The binder covers a mixed surface on a DUF1877 domain-containing protein from Saccharibacillus. Much of this surface is built from loops: a hydrophobic patch of tryptophans and methionines, a stretch bearing prolines and a tyrosine, and a run of acidic residues. The binder, an 89-residue minibinder, meets it with helix 1 and with the segment spanning helices 4 and 5.

Target sequence: MGMIGYLKRIDRQRLAALIEGKEDLYDYIHGEDGAELDLDKAWHGLHYLLCGDPWGGEAPLAEALMGGRPINEEEQEDIIVRYLTPEQVREVSDALEATDPQTLTGNFDPDDMNDAPVYPASDWNDEGELDYLMGYYQPMRDHYRAAAEAGEAMLIYVA

Starting design: NEEEEEEEEEIIWLIRYFKFILSRRYKNSEDPKKREAYESFIEKSKNLPIEELKELAKEYYDLIVDVKDNDVFTIIPLPKVKELLKELD

The two are predicted to dock like this:
């Protein structure tokens, strides 16, 4: 069992249809429309590295992995899917492009990450944990850049 | 095996997550029952083997859902937490 983070691109008109309930959210996120990035279990650690905080942080970076507004907040049956508007995606992409990767490695603090606690590791001091997280940084930044260049929104969810 | 080790790791993380949730909302509550629930969870979770930690998490699940429902928003999907704690009868 695992909680996997996803970033799935969606165009503005399609997002509006999902928000208005005119199209089925479950069909979209399981469908083949919109490019999807599978972040594995790295989503929480990447957030911590970007923001220096396990749950919060300063926008726009704090929006990248754990932000957005819920589409289905009142549906109690499964996962909560959140969205960023195309304008927010551009802000996130610009902030990611301006971020020095050494900021992320400098924020790595295994003891604080254990105490937070940052999902999923029981001990962030284990070998390879930082490299694991950093391996997802570039794909995540590239994903946001591609969405921003296309004028697209983003769906964010953990499943 | 690797799957078993991953499950154990996630149970340990979940216990810490429950501690975090209860600490934020119950530790300093004016309601003594809530303070006792927090303190009891902290004390009970010390030095337990994984299966007992899993049973403890099951015991507190409904309380955590109640605490979490008072938050405006949550990232951790409750269905996945339930799945981690569930076993087929």
């Amino acid at each position: 069992m695992g909680m996997i983070g996803y970033l799935k691109r969606i165009d503005r008109q399609r997002l509006a249809a999902l928000i208005e309930g005119k199209e089925d959210l479950y069909d979209y996120i399981h469908g083949e429309d919109g490019a999807e990035l599978d972040l594995d279990k790295a989503w929480h650690g990447l957030h911590y590295l970007l923001c220096g905080d396990p749950w919060g942080g300063e926008a726009p970076l704090a929006e990248a992995l754990m932000g957005g507004r819920p589409i289905n907040e009142e549906e109690q049956e499964d996962i909560i899917v959140r969205y960023l508007t195309p304008e927010q995606v551009r802000e996130v992409s610009d902030a990611l492009e301006a971020t020095d990767p050494q900021t992320l490695t400098g924020n790595f603090d295994p003891d604080d990450m254990n105490d937070a606690p940052v999902y999923p590791a029981s001990d962030w001091n284990d070998e390879g944990e930082l490299d694991y997280l950093m391996g997802y940084y570039q794909p995540m930044r590239d994903h946001y850049r591609a969405a921003a260049e296309a004028g697209e929104a983003m769906l964010i969810y953990v499943a | 095996n690797e799957e078993e080790e991953e499950e154990e790791e996630e149970i340990i993380w979940l216990i810490r997550y429950f501690k975090f949730i209860l600490s934020r909302r119950y530790k300093n509550s004016e309601d003594p029952k809530k303070r006792e629930a927090y303190e009891s969870f902290i004390e009970k979770s010390k030095n337990l083997p994984i299966e007992e930690l899993k049973e403890l998490a099951k015991e507190y699940y409904d309380l955590i859902v109640d605490v979490k429902d008072n938050d405006v928003f949550t990232i951790i999907p409750l269905p996945k937490v339930k799945e981690l704690l569930k076993e087929l009868d």

Every structure and binding outcome described here is computed, not measured. Each variant mutates the running best, initially the starting design, and is compared with it.

## Ile75 to Lys and Ile76 to Gln

Between the running best and the variant with Ile75 to Lys and Ile76 to Gln, the better predicted binder is the running best, by far. Originally, Ile75 rests against target Met66 and Val158, and Ile76 against target Met3, Trp43 and Trp55. The variant cannot be placed reliably. Polar side chains probably suit this hydrophobic patch poorly, although the two effects are not separated.

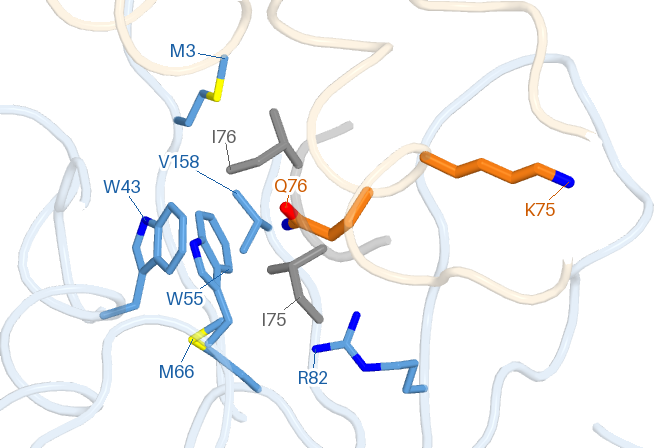
Ile75 to Lys and Ile76 to Gln, overlaid on the earlier pose, with old side chains gray, new ones orange and target residues, including Trp43, Trp55 and Met66, blue. These views use one predicted model apiece and draw its polar contacts as dashes; the description keeps to bonds found in a majority of the models.

## Ile76 to Ser

Ile76 to Ser brings a large loss in predicted affinity. Serine holds none of the isoleucine's contacts, and new hydrogen bonds from binder Thr74 to target Met66 and Arg82 do not compensate. This loop position appears to need nonpolar bulk.

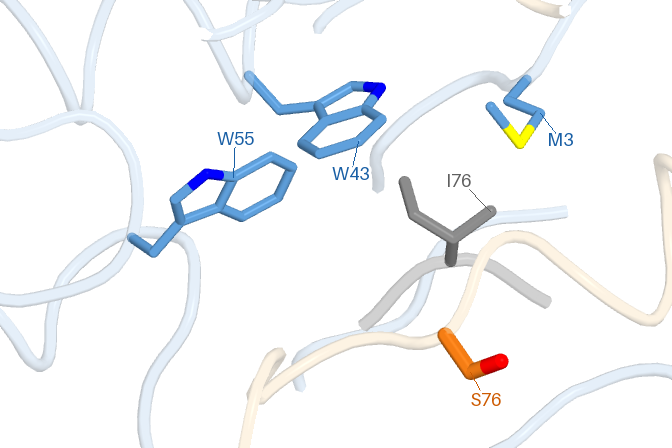
Ile76 to Ser, with target Met3, Trp43 and Trp55.

## Ile76 to Thr

Under Ile76 to Thr, modelled binding is severely impaired. The binder shifts, threonine meets only target Val158, and binder Ile75 leaves target Met66. Threonine is branched like isoleucine but smaller and more polar, so branching alone seems insufficient.

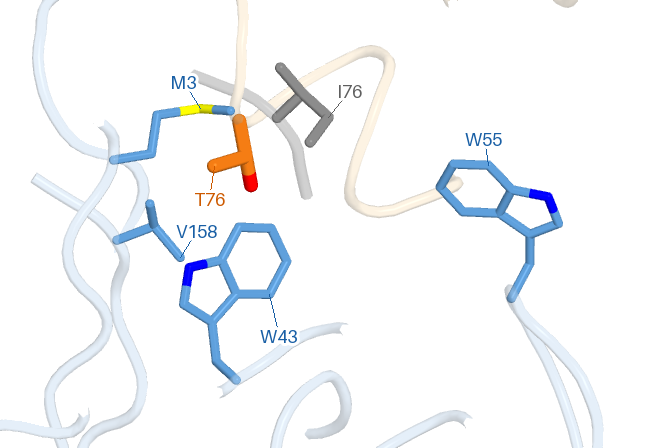
Ile76 to Thr, with target Met3, Trp43, Trp55 and Val158.

## Glu9 to Met and Glu10 to Asp

Set against the variant with Glu9 to Met and Glu10 to Asp, the running best is predicted to bind far better. Met9 touches only target Ala121, giving up Pro120 and a hydrogen bond to the Ser122 backbone. The shorter Asp10 keeps target Tyr119 but loses the salt bridge to target Lys41. Binder Ile12 and Arg16 also release target Ser122. Either mutation could be responsible.

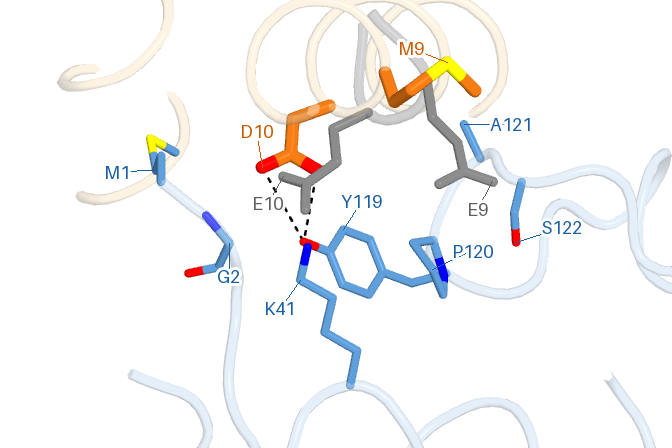
Glu9 to Met and Glu10 to Asp, with target Lys41 and Tyr119 through Ser122.

## Lys82 to Arg

Lys82 to Arg yields a gain in predicted affinity and is carried forward. Neither side chain at this helix 5 position contacts the target consistently. Binder Glu10 and Trp13 newly reach target Pro120, suggesting an indirect effect whose route the contacts do not reveal.

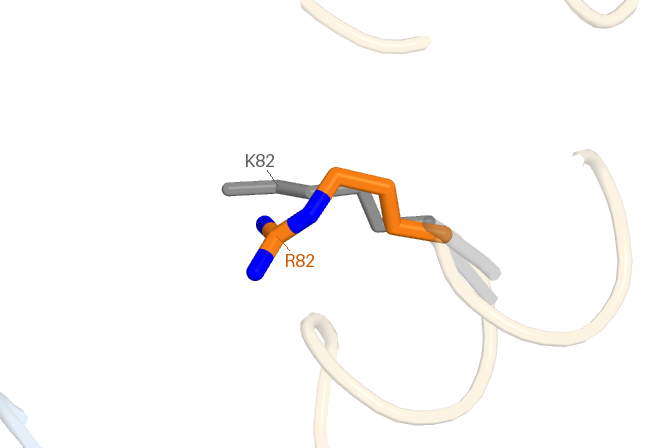
Lys82 to Arg on the binder, with no target residue close enough to draw.

## Val65 to Ala and Thr74 to Met

With Val65 to Ala and Thr74 to Met, computed binding improves, and both mutations join the running best. Position 65, in helix 3, has no lasting target contact before or after. In helix 4, Met74 keeps threonine's contact with target Arg82 and adds target Pro70, while binder Ile75 also gains that arginine. Methionine's longer nonpolar reach is a plausible cause, although this pair does not isolate it.

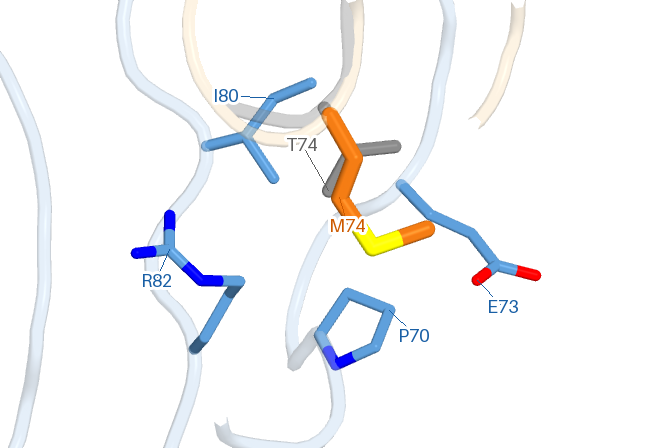
Thr74 to Met, with target Pro70, Glu73, Ile80 and Arg82.

## Lys80 to His

Of the running best and the Lys80 to His variant, the former is expected to bind much more strongly. Lys80, in helix 5, lies against target Asp78 and Ala159, whereas histidine turns to target Gly2 and Met3. Binder Met74 and Ile75 both lose target Arg82. A flexible, positive side chain may fit better beside the aspartate.

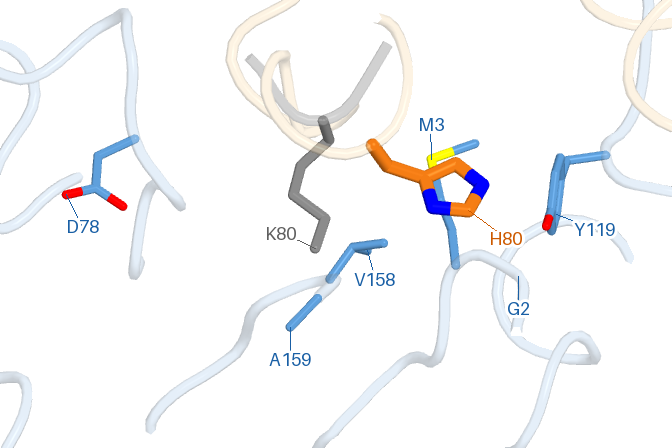
Lys80 to His, with target Gly2, Met3, Asp78 and Ala159.

## Phe20 to His and Tyr26 to Ser

Phe20 to His with Tyr26 to Ser gives a large loss in computed affinity. In helix 1, Phe20 lies against target Trp55 and Pro117; histidine exchanges this packing for a hydrogen bond to the backbone of target Ala116. Position 26 has no stable target contact either way, but could matter through the binder's fold.

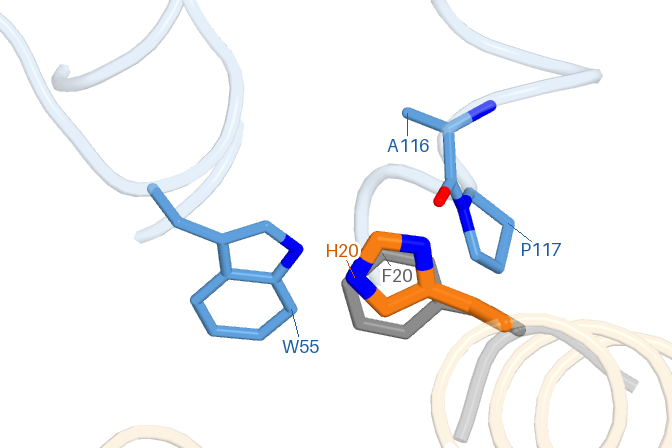
Phe20 to His, with target Trp55, Ala116 and Pro117.

## Lys68 to Glu and Ile75 to Thr

Under Lys68 to Glu and Ile75 to Thr, predicted binding is impaired. The loop residue Lys68 only grazes target Glu75, whereas binder Ile75 engages target Trp55, Met66 and Arg82. Neither replacement holds a contact, and the binder shifts, bringing its Phe73 onto the hydrophobic patch. Lost isoleucine packing is the likelier cause, though added negative charge near the acidic loop may contribute.

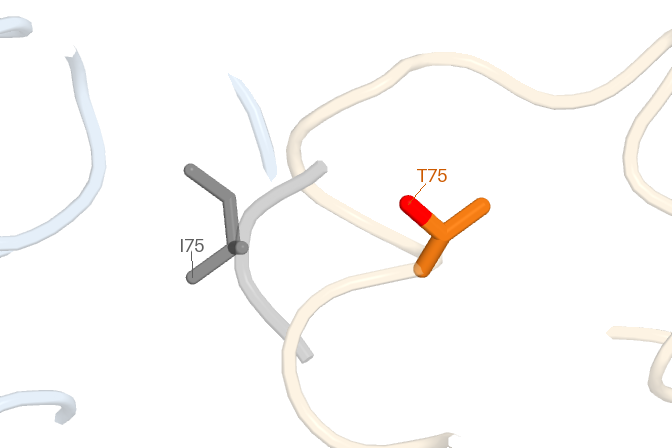
Ile75 to Thr, with the old binder overlaid on the new pose and no target residue near enough to draw.

## Asp69 to Arg and Lys80 to His

Compared with the variant carrying Asp69 to Arg and Lys80 to His, the running best is by far the stronger modelled binder. The loop residue Asp69 has no regular target partner, while arginine forms a salt bridge with target Glu77. His80 again abandons target Asp78 and Ala159, and the new bridge does not rescue it.

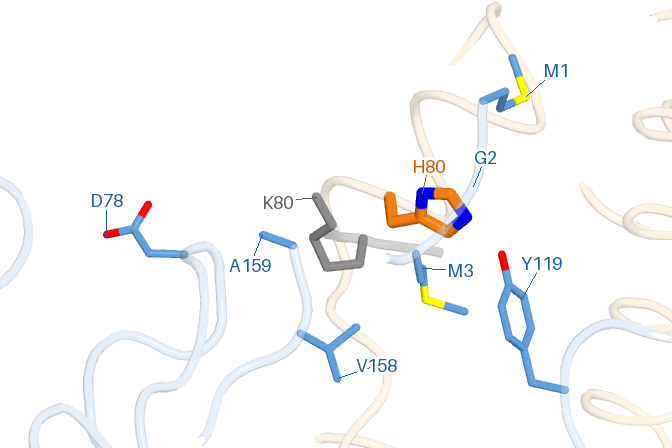
Lys80 to His in the double variant, with target Gly2, Met3, Asp78 and Ala159.

## Ile15 to Val and Arg24 to Lys

Ile15 to Val with Arg24 to Lys leaves predicted affinity essentially unchanged, and the pair is not kept. Both are conservative mutations at helix 1 positions without persistent target contacts. Binder Met74 loses target Arg82 at no evident cost.

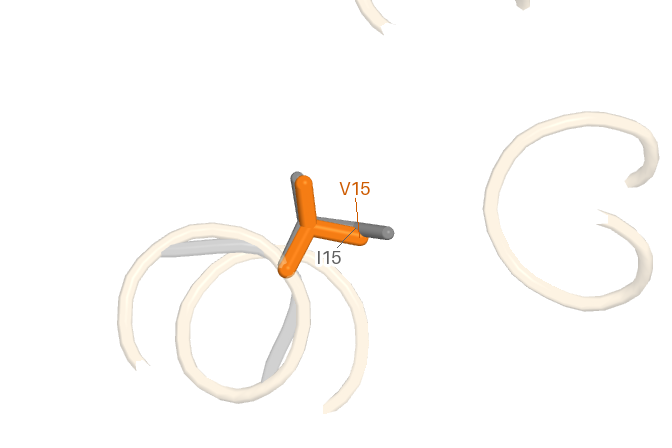
Ile15 to Val, with no target residue within drawing range.

## Asp69 to Arg and Met74 to Ser

With Asp69 to Arg and Met74 to Ser, modelled binding is greatly impaired. Arg69 finds no steady partner here. Serine gives up methionine's packing on target Pro70 and merely brushes target Ile80 and Arg82. The smaller side chain may contribute, but the loss cannot be assigned to it alone.

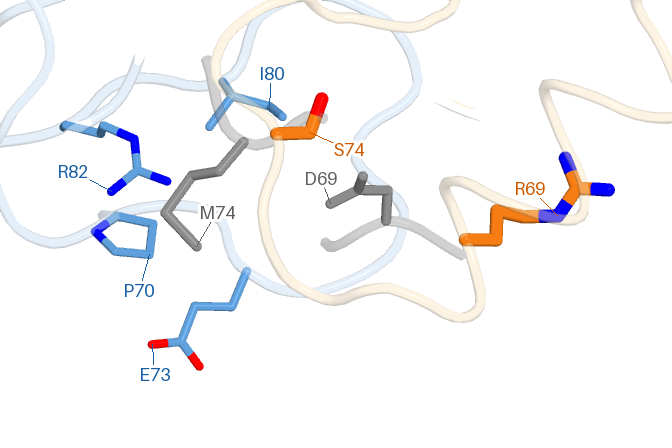
Met74 to Ser and Asp69 to Arg, with target Pro70, Glu73, Ile80 and Arg82.

## Phe20 to His and Asp69 to Arg

Between the running best and the variant with Phe20 to His and Asp69 to Arg, the predictions strongly favor the running best. His20 retains target Trp55 and Pro117 and bonds to the Ala116 backbone, while Arg69 reaches target Gln76 and Glu77. Losses elsewhere may outweigh these additions: binder Trp13 leaves target Met3, and binder Ile75 leaves target Trp55.

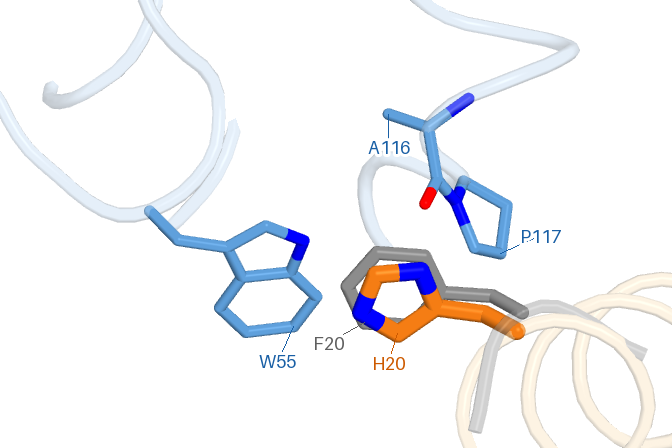
Phe20 to His in this double variant, with target Trp55, Ala116 and Pro117.

## Phe20 to His

Phe20 to His alone produces a loss in predicted affinity. Histidine again keeps phenylalanine's partners and adds the backbone hydrogen bond, but binder Val72, Met74 and Ile75 each lose a contact. The nonpolar ring probably suits target Trp55 better, since burying a polar ring has a cost that one hydrogen bond may not repay.

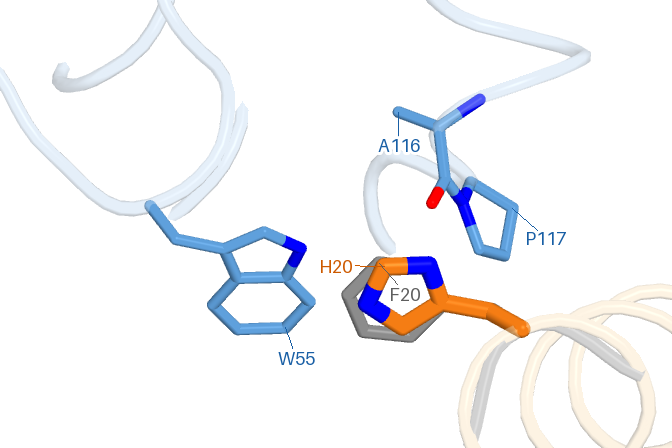
Phe20 to His alone, with target Trp55, Ala116 and Pro117.

## Met74 to Ser and Lys80 to His

Under Met74 to Ser and Lys80 to His, computed binding is impaired. Ser74 replaces methionine's packing with a hydrogen bond from its backbone to target Arg82. His80 lies against target Met3 and Val158 and bonds to the backbones of target Asp78 and Val158. These bonds may explain why the loss is milder than with His80 alone.

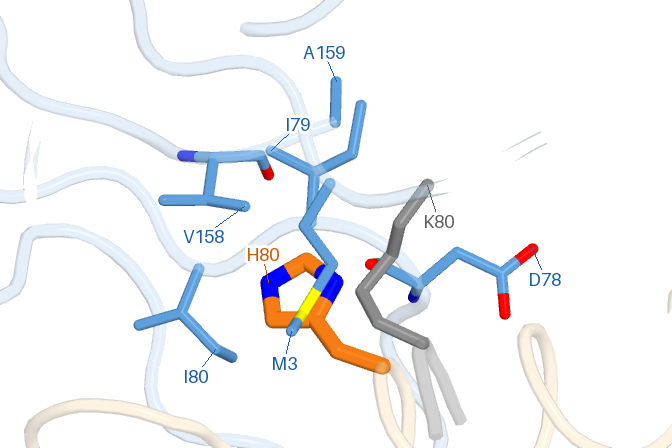
Lys80 to His, with target Met3, Asp78, Val158 and Ala159.

## Asp69 to Arg

Of the running best and the Asp69 to Arg variant, the running best is much the better predicted binder. Arginine gains target Gln76 and the Glu77 salt bridge, yet binder Val72 and Met74 lose their packing. Every Arg69 variant fares far worse, with or without the bridge, suggesting that the mutation disturbs how the loop positions helix 4.

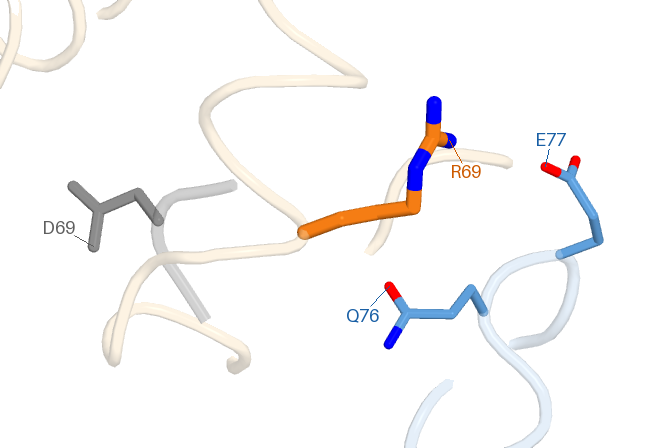
Asp69 to Arg, with the old binder overlaid on the new pose beside target Gln76 and Glu77.

## Glu83 to Lys

Glu83 to Lys makes no appreciable change in predicted affinity and is not retained. In helix 5, a like-charge approach to target Asp78 becomes a salt bridge. The contacts do not explain why this brings no benefit.

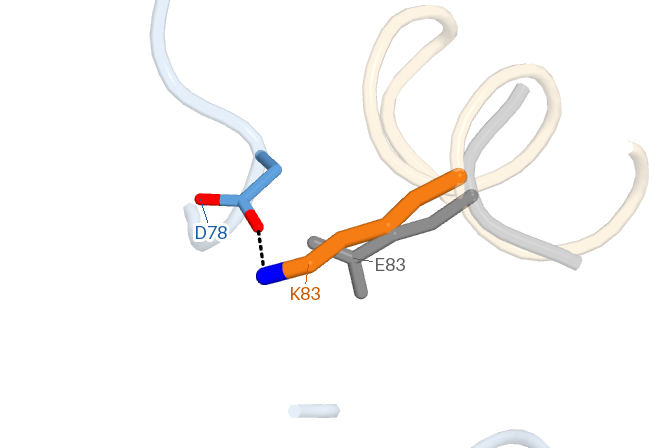
Glu83 to Lys, with target Asp78.

## Val72 to Ala

With Val72 to Ala, modelled binding is impaired. Valine, in helix 4, touches target Trp55, which alanine appears too short to reach. Binder Met74 also loses target Arg82, but that loss is tolerated in an earlier variant, pointing to the tryptophan contact as the likelier cause.

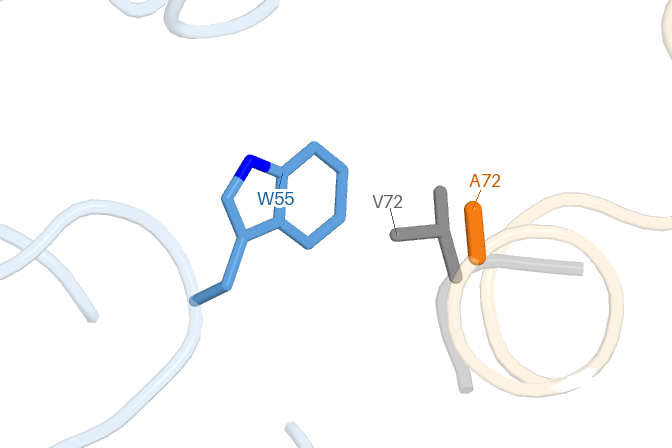
Val72 to Ala, with target Trp55.

## What the target wants from a binder

The overall best design carries Lys82 to Arg, Val65 to Ala and Thr74 to Met. It is predicted to bind far better than the starting design, with a confidently modelled interface.

Final sequence: NEEEEEEEEEIIWLIRYFKFILSRRYKNSEDPKKREAYESFIEKSKNLPIEELKELAKEYYDLIADVKDNDVFMIIPLPKVRELLKELD

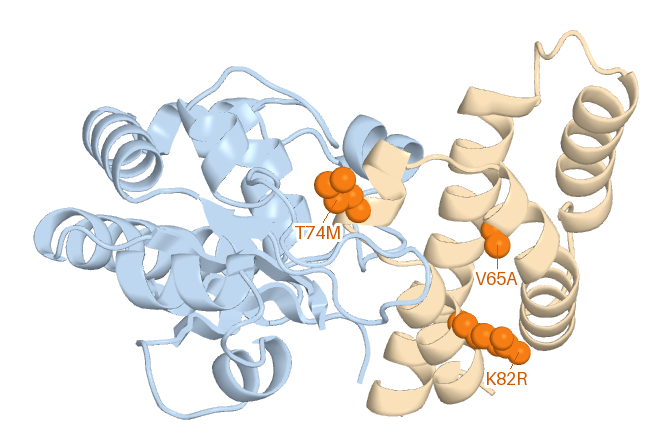
The final complex, with the target pale blue, the binder pale orange and the mutated side chains as orange spheres.

The predictions favor nonpolar packing around target Trp55, supplied by binder Tyr17, Phe20, Val72, Ile75 and especially Ile76, which also reaches target Met3 and Trp43. Binder Met74 extends this surface to target Pro70, although its benefit is seen only together with Ala65. Along helix 1, the favored design keeps Glu10 against target Lys41 and Tyr119, with Glu9, Ile12, Trp13 and Arg16 lining the target loop from Pro117 to Ser122; none of these five is tested alone. Elsewhere on the binder, the predictions prefer Lys80 beside target Asp78, and Asp69 and Arg82 in apparently indirect roles.

They disfavor smaller or more polar residues in the hydrophobic cluster, histidine at binder position 80 and arginine at 69. On this surface, a new hydrogen bond or salt bridge is not predicted to repay the loss of existing packing.